# Shaping a minibinder for cytochrome b-c1 complex subunit 6

The target is cytochrome b-c1 complex subunit 6 from Hyalella azteca: MSLKDLKVHAAAPEEEEEEELVDPHDVLKEKCTATSTCTALKEKLDECSDRVNSKSNTTETCYEELIDLIQCVDHCLEKTLFSKLA

The starting binder has 94 residues: SKKKKKFKKKMKKKKKKTKETLEELKELLESWMEDREDLFEDVMEEKKVFNMKNKDSGDDKRHGETLNRLIDYLEQQIEKWEDELESLEEALDE

Here is the predicted structure of the unmutated complex.
Amino acid sequence: MSLKDLKVHAAAPEEEEEEELVDPHDVLKEKCTATSTCTALKEKLDECSDRVNSKSNTTETCYEELIDLIQCVDHCLEKTLFSKLA
Amino acid sequence: SKKKKKFKKKMKKKKKKTKETLEELKELLESWMEDREDLFEDVMEEKKVFNMKNKDSGDDKRHGETLNRLIDYLEQQIEKWEDELESLEEALDE
């Protein structure tokens, strides 16, 4: 329980919540999701989610669509990080 | 072009911003890793639930394989980013 003393520098950021609503992490997430490739993948995930939610008795899941999307977004993150160092 | 303008602005701040840039990248990477670690924990719980179910259909088999792919991806990506984080920390210690 108290082993989360790392949370003092990462998880107790009430000031960071007040730090405007502009979290650089969220900005990067939004930027990467908005690329044309990742947006297409997000639409596929949304379509899957809508289909699954409209059926109460399905065994279908949307993890394949999720994998595709997070791989796209993670790739964008890595390119962005390298661009900042170059 | 836009790339040239970004590069020029980045060069202009290079001297002072190198340490600030590395700290910003470290914080972004840490936050991103934390999100994927949280997702990893959620997927591991989902796999536990899956293992308790009767696996009678092809959809169940596909679901189990997809969870394994997601677990494998997350483990690999987190490990990769741990290596990058160590590199950033080393650069900051200079």

The site is mostly helical. Binder helix 2 lies against target His25 and Lys29 and a nonpolar patch around target Leu81 and Leu85. Binder helix 3 covers target Tyr63, Ile67 and Ile70, with polar links to the acidic target residues Glu64, Asp74 and Glu78.

Every structure and outcome here is computed rather than measured. Each variant is built from, and compared with, the best design so far, called the incumbent. Target residues are labelled as such; all others belong to the binder.

## The central helices and the acidic residues

Does the binder stick better with tyrosine in place of Leu25, lysine in place of Arg69, arginine in place of Leu74 and glutamate in place of Lys80?

Result: No, predicted binding is worse. The pose shifts, and positions 69 and 80 lose their salt bridges to target Glu64 and Glu78. Reversing the charge at 80, near an acid, plausibly contributes.

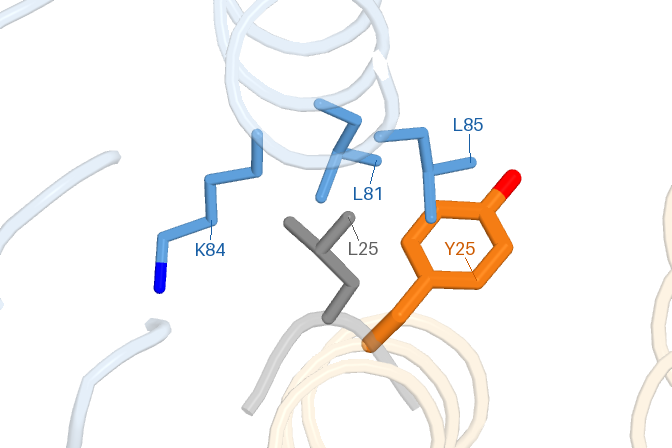
Tyrosine (orange) in place of Leu25 (gray), with target Leu81, Lys84 and Leu85 (blue). Throughout, dashed lines are the polar contacts of just the one model drawn; the description keeps to bonds found in a majority of the models.

Should we avoid valine in place of Leu28, glutamate in place of Leu70, tyrosine in place of Gln77 and arginine in place of Lys80?

Result: Yes, predicted binding drops sharply. No reliable complex emerges. Leu70 normally rests against target Tyr63 and Ile67, where burying a charge is probably costly.

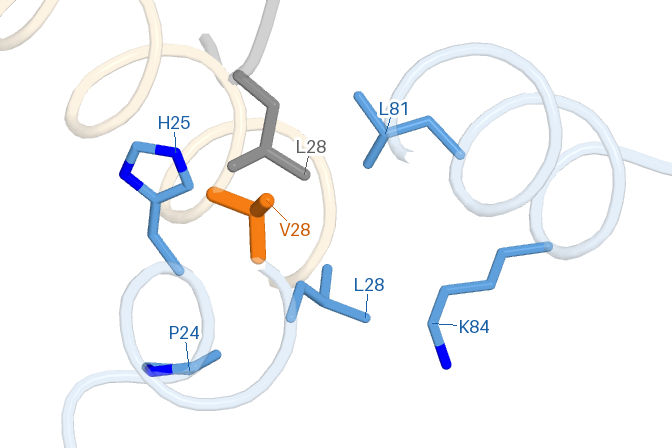
Valine in place of Leu28, with target Pro24 and His25.

What verdict would you give isoleucine in place of Leu67, serine in place of Arg69 and leucine in place of Gln77?

Result: Unfavourable; modelled binding goes down. Ile67 still meets target Tyr63, but serine gives up the salt bridge to target Glu64, and leucine's side chain cannot hydrogen-bond to target Glu78.

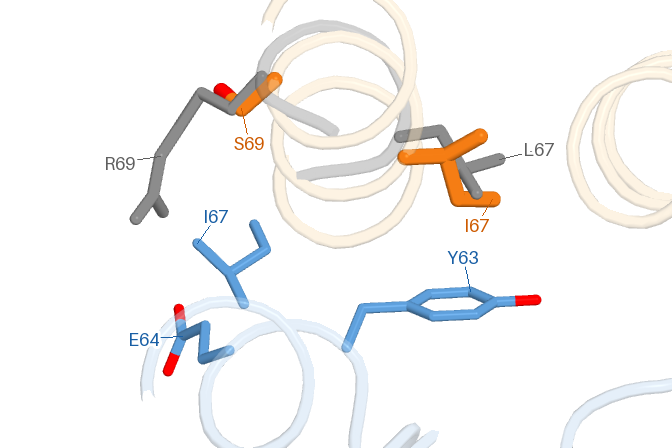
Serine in place of Arg69 and isoleucine in place of Leu67, with target Tyr63 and Glu64.

Is binding more or less avid with methionine in place of Lys10, proline in place of Arg36, isoleucine in place of Leu67 and isoleucine in place of Lys80?

Result: Far less avid, by prediction. The binder's placement becomes uncertain. The edits remove the positive partners of target Asp74 and Glu78, and proline may also distort helix 2.

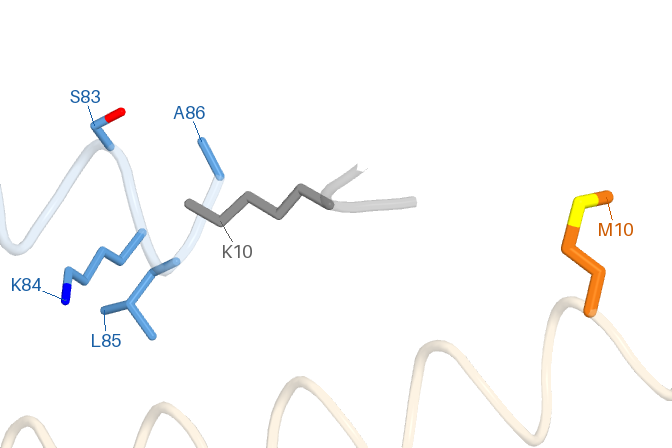
Methionine in place of Lys10, overlaid on the incumbent's pose, with target Lys84 and Leu85.

Does binding improve with isoleucine in place of Trp32, glutamate in place of Asp35, aspartate in place of Arg36 and glycine in place of Lys80?

Result: No, computed binding is much worse. Asp36 might repel target Asp74, but with several edits and no trustworthy structure, none can be singled out.

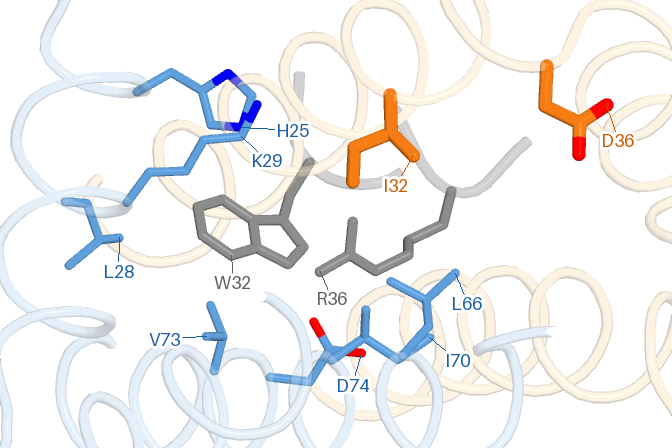
Isoleucine in place of Trp32 and aspartate in place of Arg36, overlaid on the incumbent's pose, with target His25 and Asp74.

Should we avoid isoleucine in place of both Leu29 and Glu46, with glutamine in place of Arg69?

Result: Yes, expected binding drops. Position 46 leaves target Tyr63 for target Leu3. Gln69, like lysine and serine before it, fails to bridge to target Glu64, suggesting that arginine's reach and charge both matter.

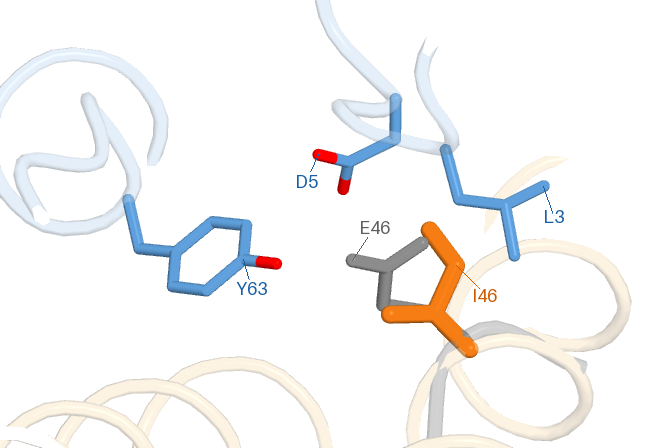
Isoleucine in place of Glu46, with the incumbent overlaid on the new pose and target Leu3 and Tyr63 shown.

How would you judge aspartate in place of Trp32, lysine in place of both Asp42 and Val49, and glutamate in place of Gln77?

Result: Very unfavourable; predicted binding plunges. The complex is unresolved, but Asp32 would plausibly sit poorly beside nonpolar target Val73 and Leu77, and Glu77 could repel target Glu78.

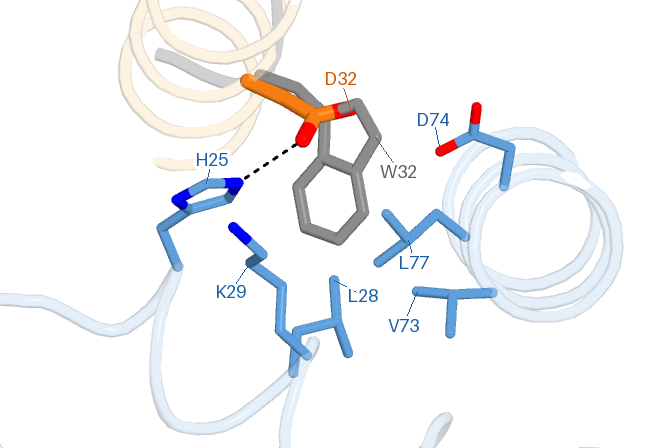
Aspartate in place of Trp32, with target Val73, Asp74 and Leu77.

## Around target Tyr63 and its neighbouring loop

Is binding more or less avid with glutamine in place of His63, leucine in place of Thr66 and arginine in place of Leu67?

Result: Apparently neither; modelled binding looks unchanged. Gln63 keeps a hydrogen bond to target Thr61, and both other newcomers still touch target Tyr63, although Leu66 forfeits a hydrogen bond to target Glu64. The incumbent stays.

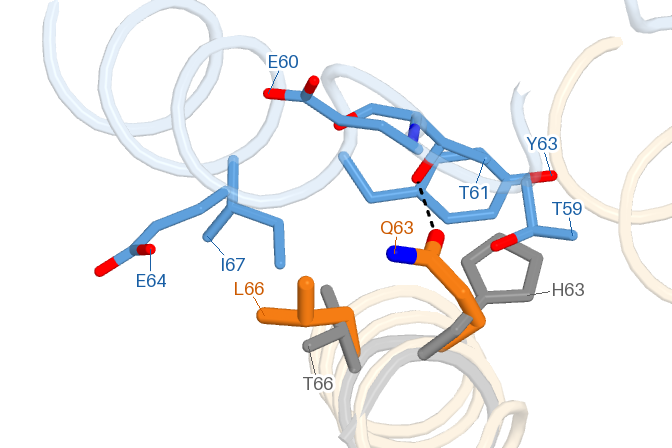
Glutamine in place of His63 and leucine in place of Thr66, with target Thr61, Tyr63 and Glu64.

Does the binder hold better with glutamine in place of Leu22, alanine in place of Leu39 and phenylalanine in place of Leu70?

Result: No, predicted binding weakens. Phe70 trades target Tyr63 for target Leu66 and Ile70, while Asp35 loses its hydrogen bond to target His25. The bulkier ring may disturb the wider fit.

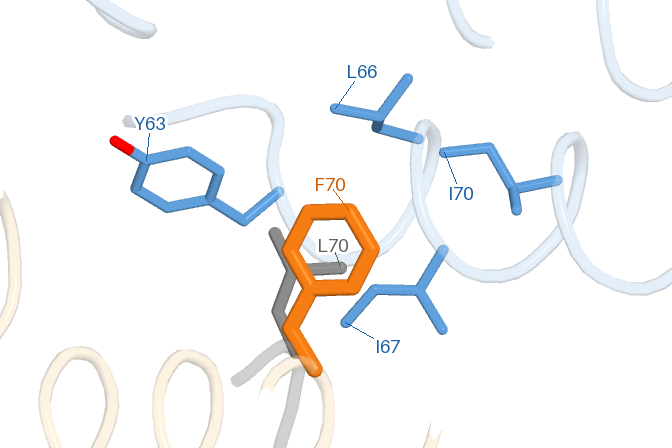
Phenylalanine in place of Leu70, with target Tyr63, Leu66, Ile67 and Ile70.

Should we avoid phenylalanine in place of Lys6, leucine in place of Asp35 and tryptophan in place of Tyr73?

Result: Yes, computed binding falls steeply. No dependable arrangement appears, perhaps because the edits remove both the charge that pairs with target Lys29 and the hydroxyl available to target Asp74.

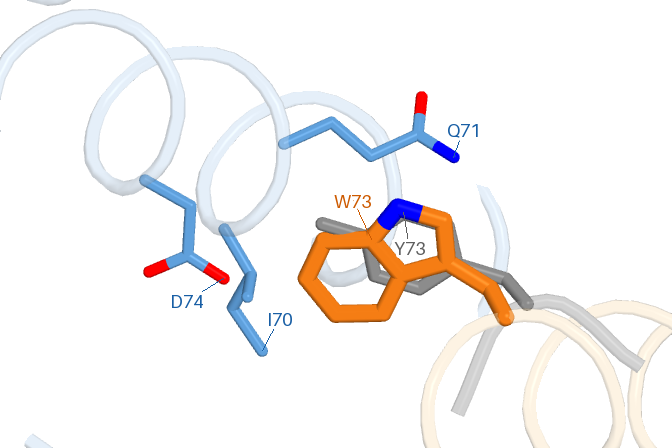
Tryptophan in place of Tyr73, with target Ile70, Gln71 and Asp74.

What is your verdict on tyrosine in place of Glu24, glutamine in place of Glu46, arginine in place of Leu70 and histidine in place of Tyr73?

Result: Strongly unfavourable; expected binding goes far down. Contacts cannot be read reliably. Likely costs include removing the acidic partner of target Lys84 and putting a charge beside target Ile67.

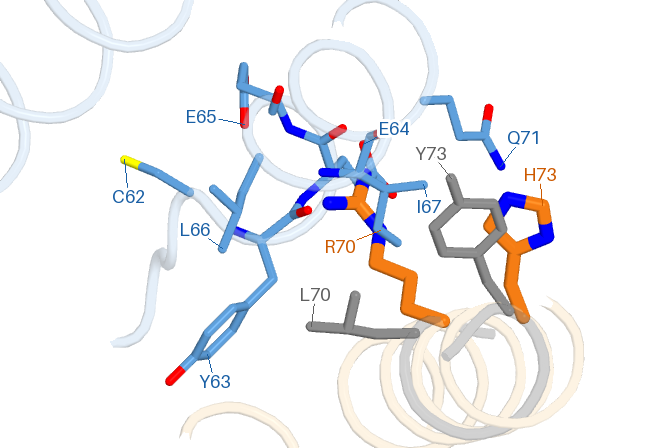
Arginine in place of Leu70 and histidine in place of Tyr73, overlaid on the incumbent's pose, with target Tyr63, Ile67 and Gln71.

Is binding more or less avid with threonine in place of Asp35, glutamate in place of Arg36, phenylalanine in place of Glu46 and tyrosine in place of Gln77?

Result: Much less avid, the prediction suggests. The docking is uncertain, but neither Thr35 nor Glu36 could preserve the original salt bridges to target Lys29 and Asp74.

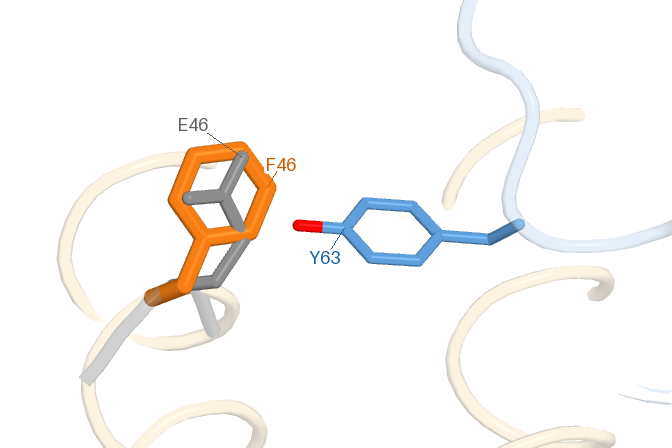
Phenylalanine in place of Glu46, overlaid on the incumbent's pose, with target Tyr63.

Does binding strengthen with serine in place of Thr21, aspartate in place of both Arg36 and Arg62, and phenylalanine in place of Leu70?

Result: No, modelled binding is far worse. The binder finds no convincing position. Acids replace arginines that pair with target Asp74 and Glu64, so repulsion is a reasonable suspect.

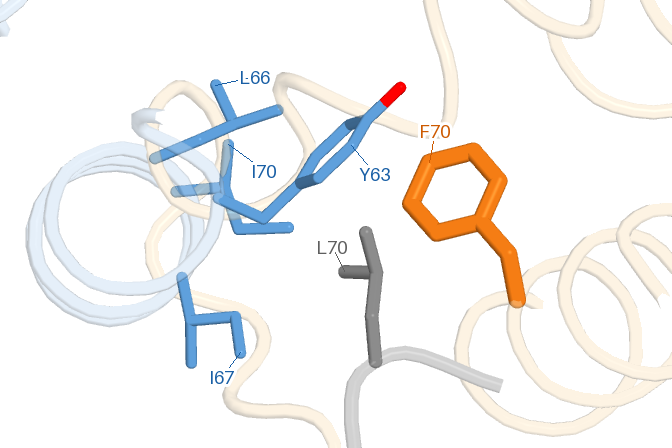
Phenylalanine in place of Leu70, overlaid on the incumbent's pose, with target Tyr63 and Ile67.

Should we avoid histidine in place of Phe7, threonine in place of Asp59 and lysine in place of Arg62?

Result: Not necessarily; the predicted effect is neutral. Position 59 loses its hydrogen bond to target Thr59 and position 62 its salt bridge to target Glu64, so both links seem dispensable. The starting design remains the incumbent.

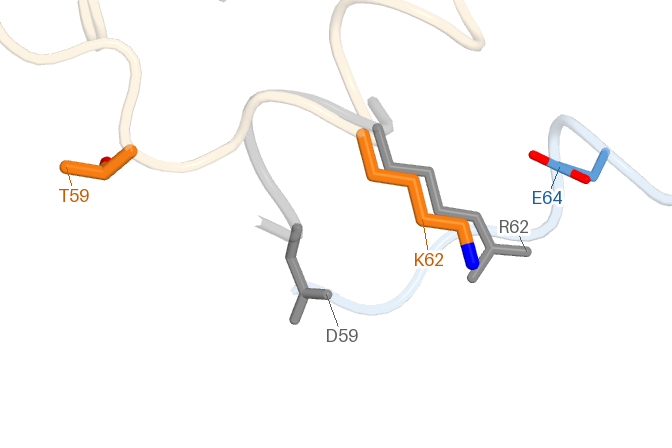
Lysine in place of Arg62 and threonine in place of Asp59, with the incumbent overlaid on the new pose and target Glu64 shown.

## Target His25, Lys29 and the nonpolar patch

What verdict suits glutamate in place of both Phe7 and His63, valine in place of Leu25 and isoleucine in place of Trp32?

Result: Favourable; predicted binding goes up. Val25 adds target Phe82 to its neighbours, Ile32 keeps target His25 and Leu77 while shedding tryptophan's other partners, and Ser31 gains a hydrogen bond to target His25. Glu63 still bonds to target Thr61, and Glu7 makes no lasting contact. Smaller side chains may seat helix 2 better, though no edit is isolated. This variant becomes the incumbent.

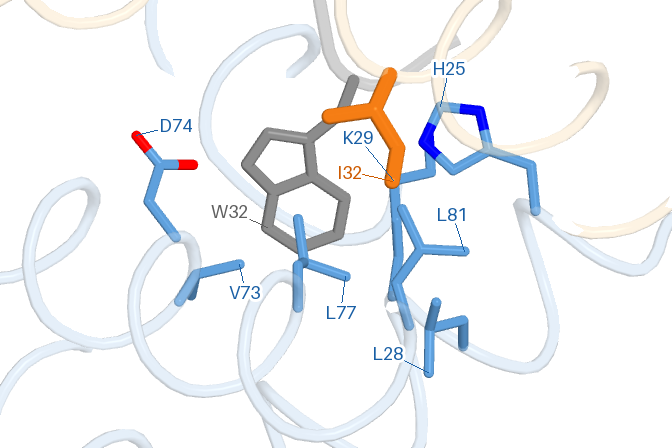
Isoleucine in place of Trp32, with target His25 and Leu77.

Is binding more or less avid with methionine in place of Val25, phenylalanine in place of Leu29 and tryptophan in place of Asp35?

Result: Less avid, as modelled. Trp35 reaches target Val73 and Leu77 but surrenders the salt bridge to target Lys29, while Met25 loses target Phe82. Extra bulk apparently does not compensate.

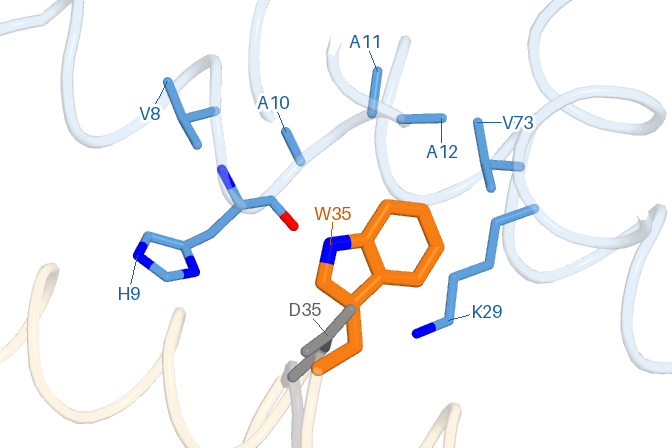
Tryptophan in place of Asp35, with target Lys29 and Val73.

Does the binder stick better with glutamine in place of both Asp35 and Tyr73, aspartate in place of Glu63 and isoleucine in place of Leu74?

Result: No, computed binding worsens. The glutamines hydrogen-bond to target His25 and Gln71, but this seemingly cannot offset losing the salt bridge to target Lys29, the hydrogen bond to target Thr61 and tyrosine's hold on target Ile70 and Asp74.

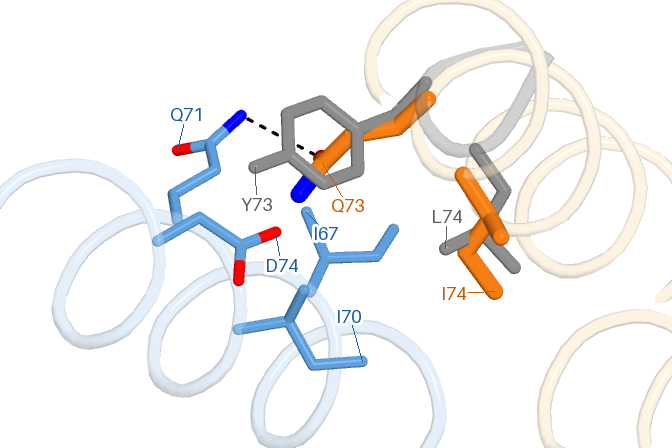
Glutamine in place of Tyr73 and isoleucine in place of Leu74, with target Ile70, Gln71 and Asp74.

Should we avoid tyrosine in place of Lys10, isoleucine in place of Lys17 and glutamate in place of Asp35?

Result: No, together they boost predicted binding. The longer Glu35 keeps the salt bridge to target Lys29 and adds a hydrogen bond to target His25. Ile17, in a loop, now meets target Leu85, while Tyr10 stays off the interface. Either gain could contribute, and all three edits enter the incumbent.

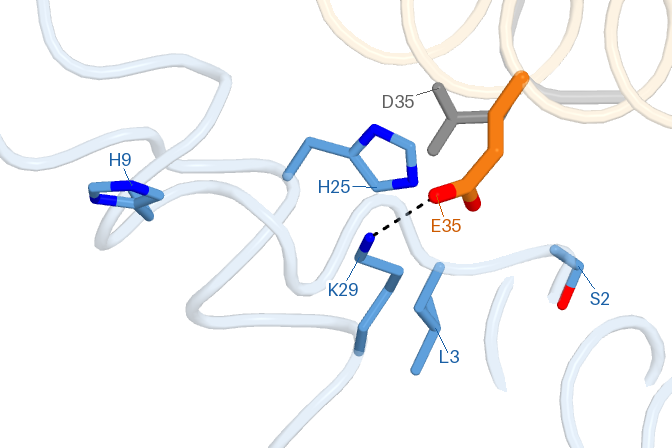
Glutamate in place of Asp35, with target His25 and Lys29.

How would you judge asparagine in place of Lys14, leucine in place of Glu24 and glutamine in place of both Leu29 and Lys80?

Result: Very unfavourable; expected binding drops sharply. Salt bridges to target Lys84 and Glu78 disappear, although Gln80 hydrogen-bonds to the latter. Polar Gln29 also largely withdraws from target Leu81 and Phe82, probably adding to the cost.

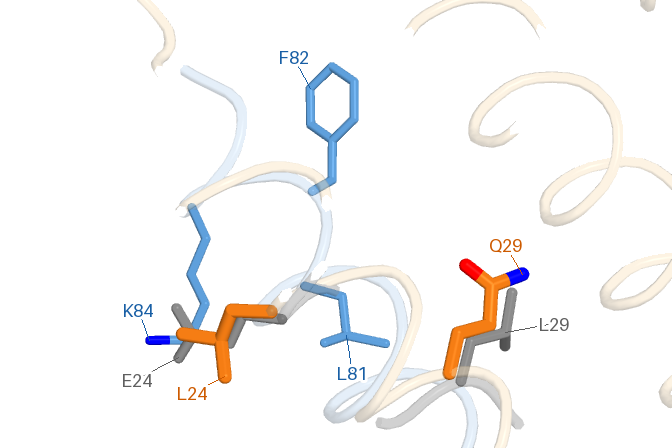
Glutamine in place of Leu29 and leucine in place of Glu24, with target Leu81, Phe82 and Lys84.

## The whole interface

The best design carries Glu7, Tyr10, Ile17, Val25, Ile32, Glu35 and Glu63. Its interface is confidently modelled, and its predicted binding is far better than the starting design's: SKKKKKEKKYMKKKKKITKETLEEVKELLESIMEEREDLFEDVMEEKKVFNMKNKDSGDDKREGETLNRLIDYLEQQIEKWEDELESLEEALDE

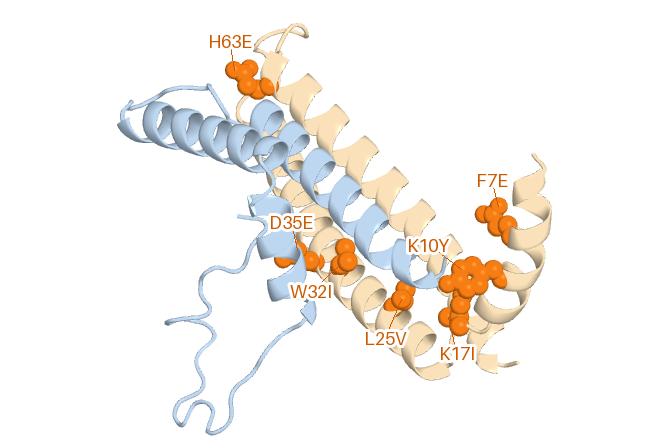
The final complex, with the target pale blue, the binder pale orange and the changed side chains as orange spheres.

Because edits always come in groups, preferences at single positions remain inferences. Along helix 2 and its preceding loop, the predictions favour aliphatic side chains: Ile17, Val25, Leu28, Leu29 and Ile32 cover the surface from target His25 to target Leu85. They also favour acids at 24 and 35 for target Lys84 and Lys29, and Arg36 for target Asp74.

On helix 3, they favour Leu70 and Tyr73 over target Ile67 and Ile70, flanked by Arg69 for target Glu64 and by Gln77 and Lys80 for target Glu78. Positions 59, 62, 63, 66 and 67 appear more tolerant. The predictions argue against acids facing the target's acids, charge or extra bulk at 70, and giving up the salt bridges at 35, 36, 69 and 80.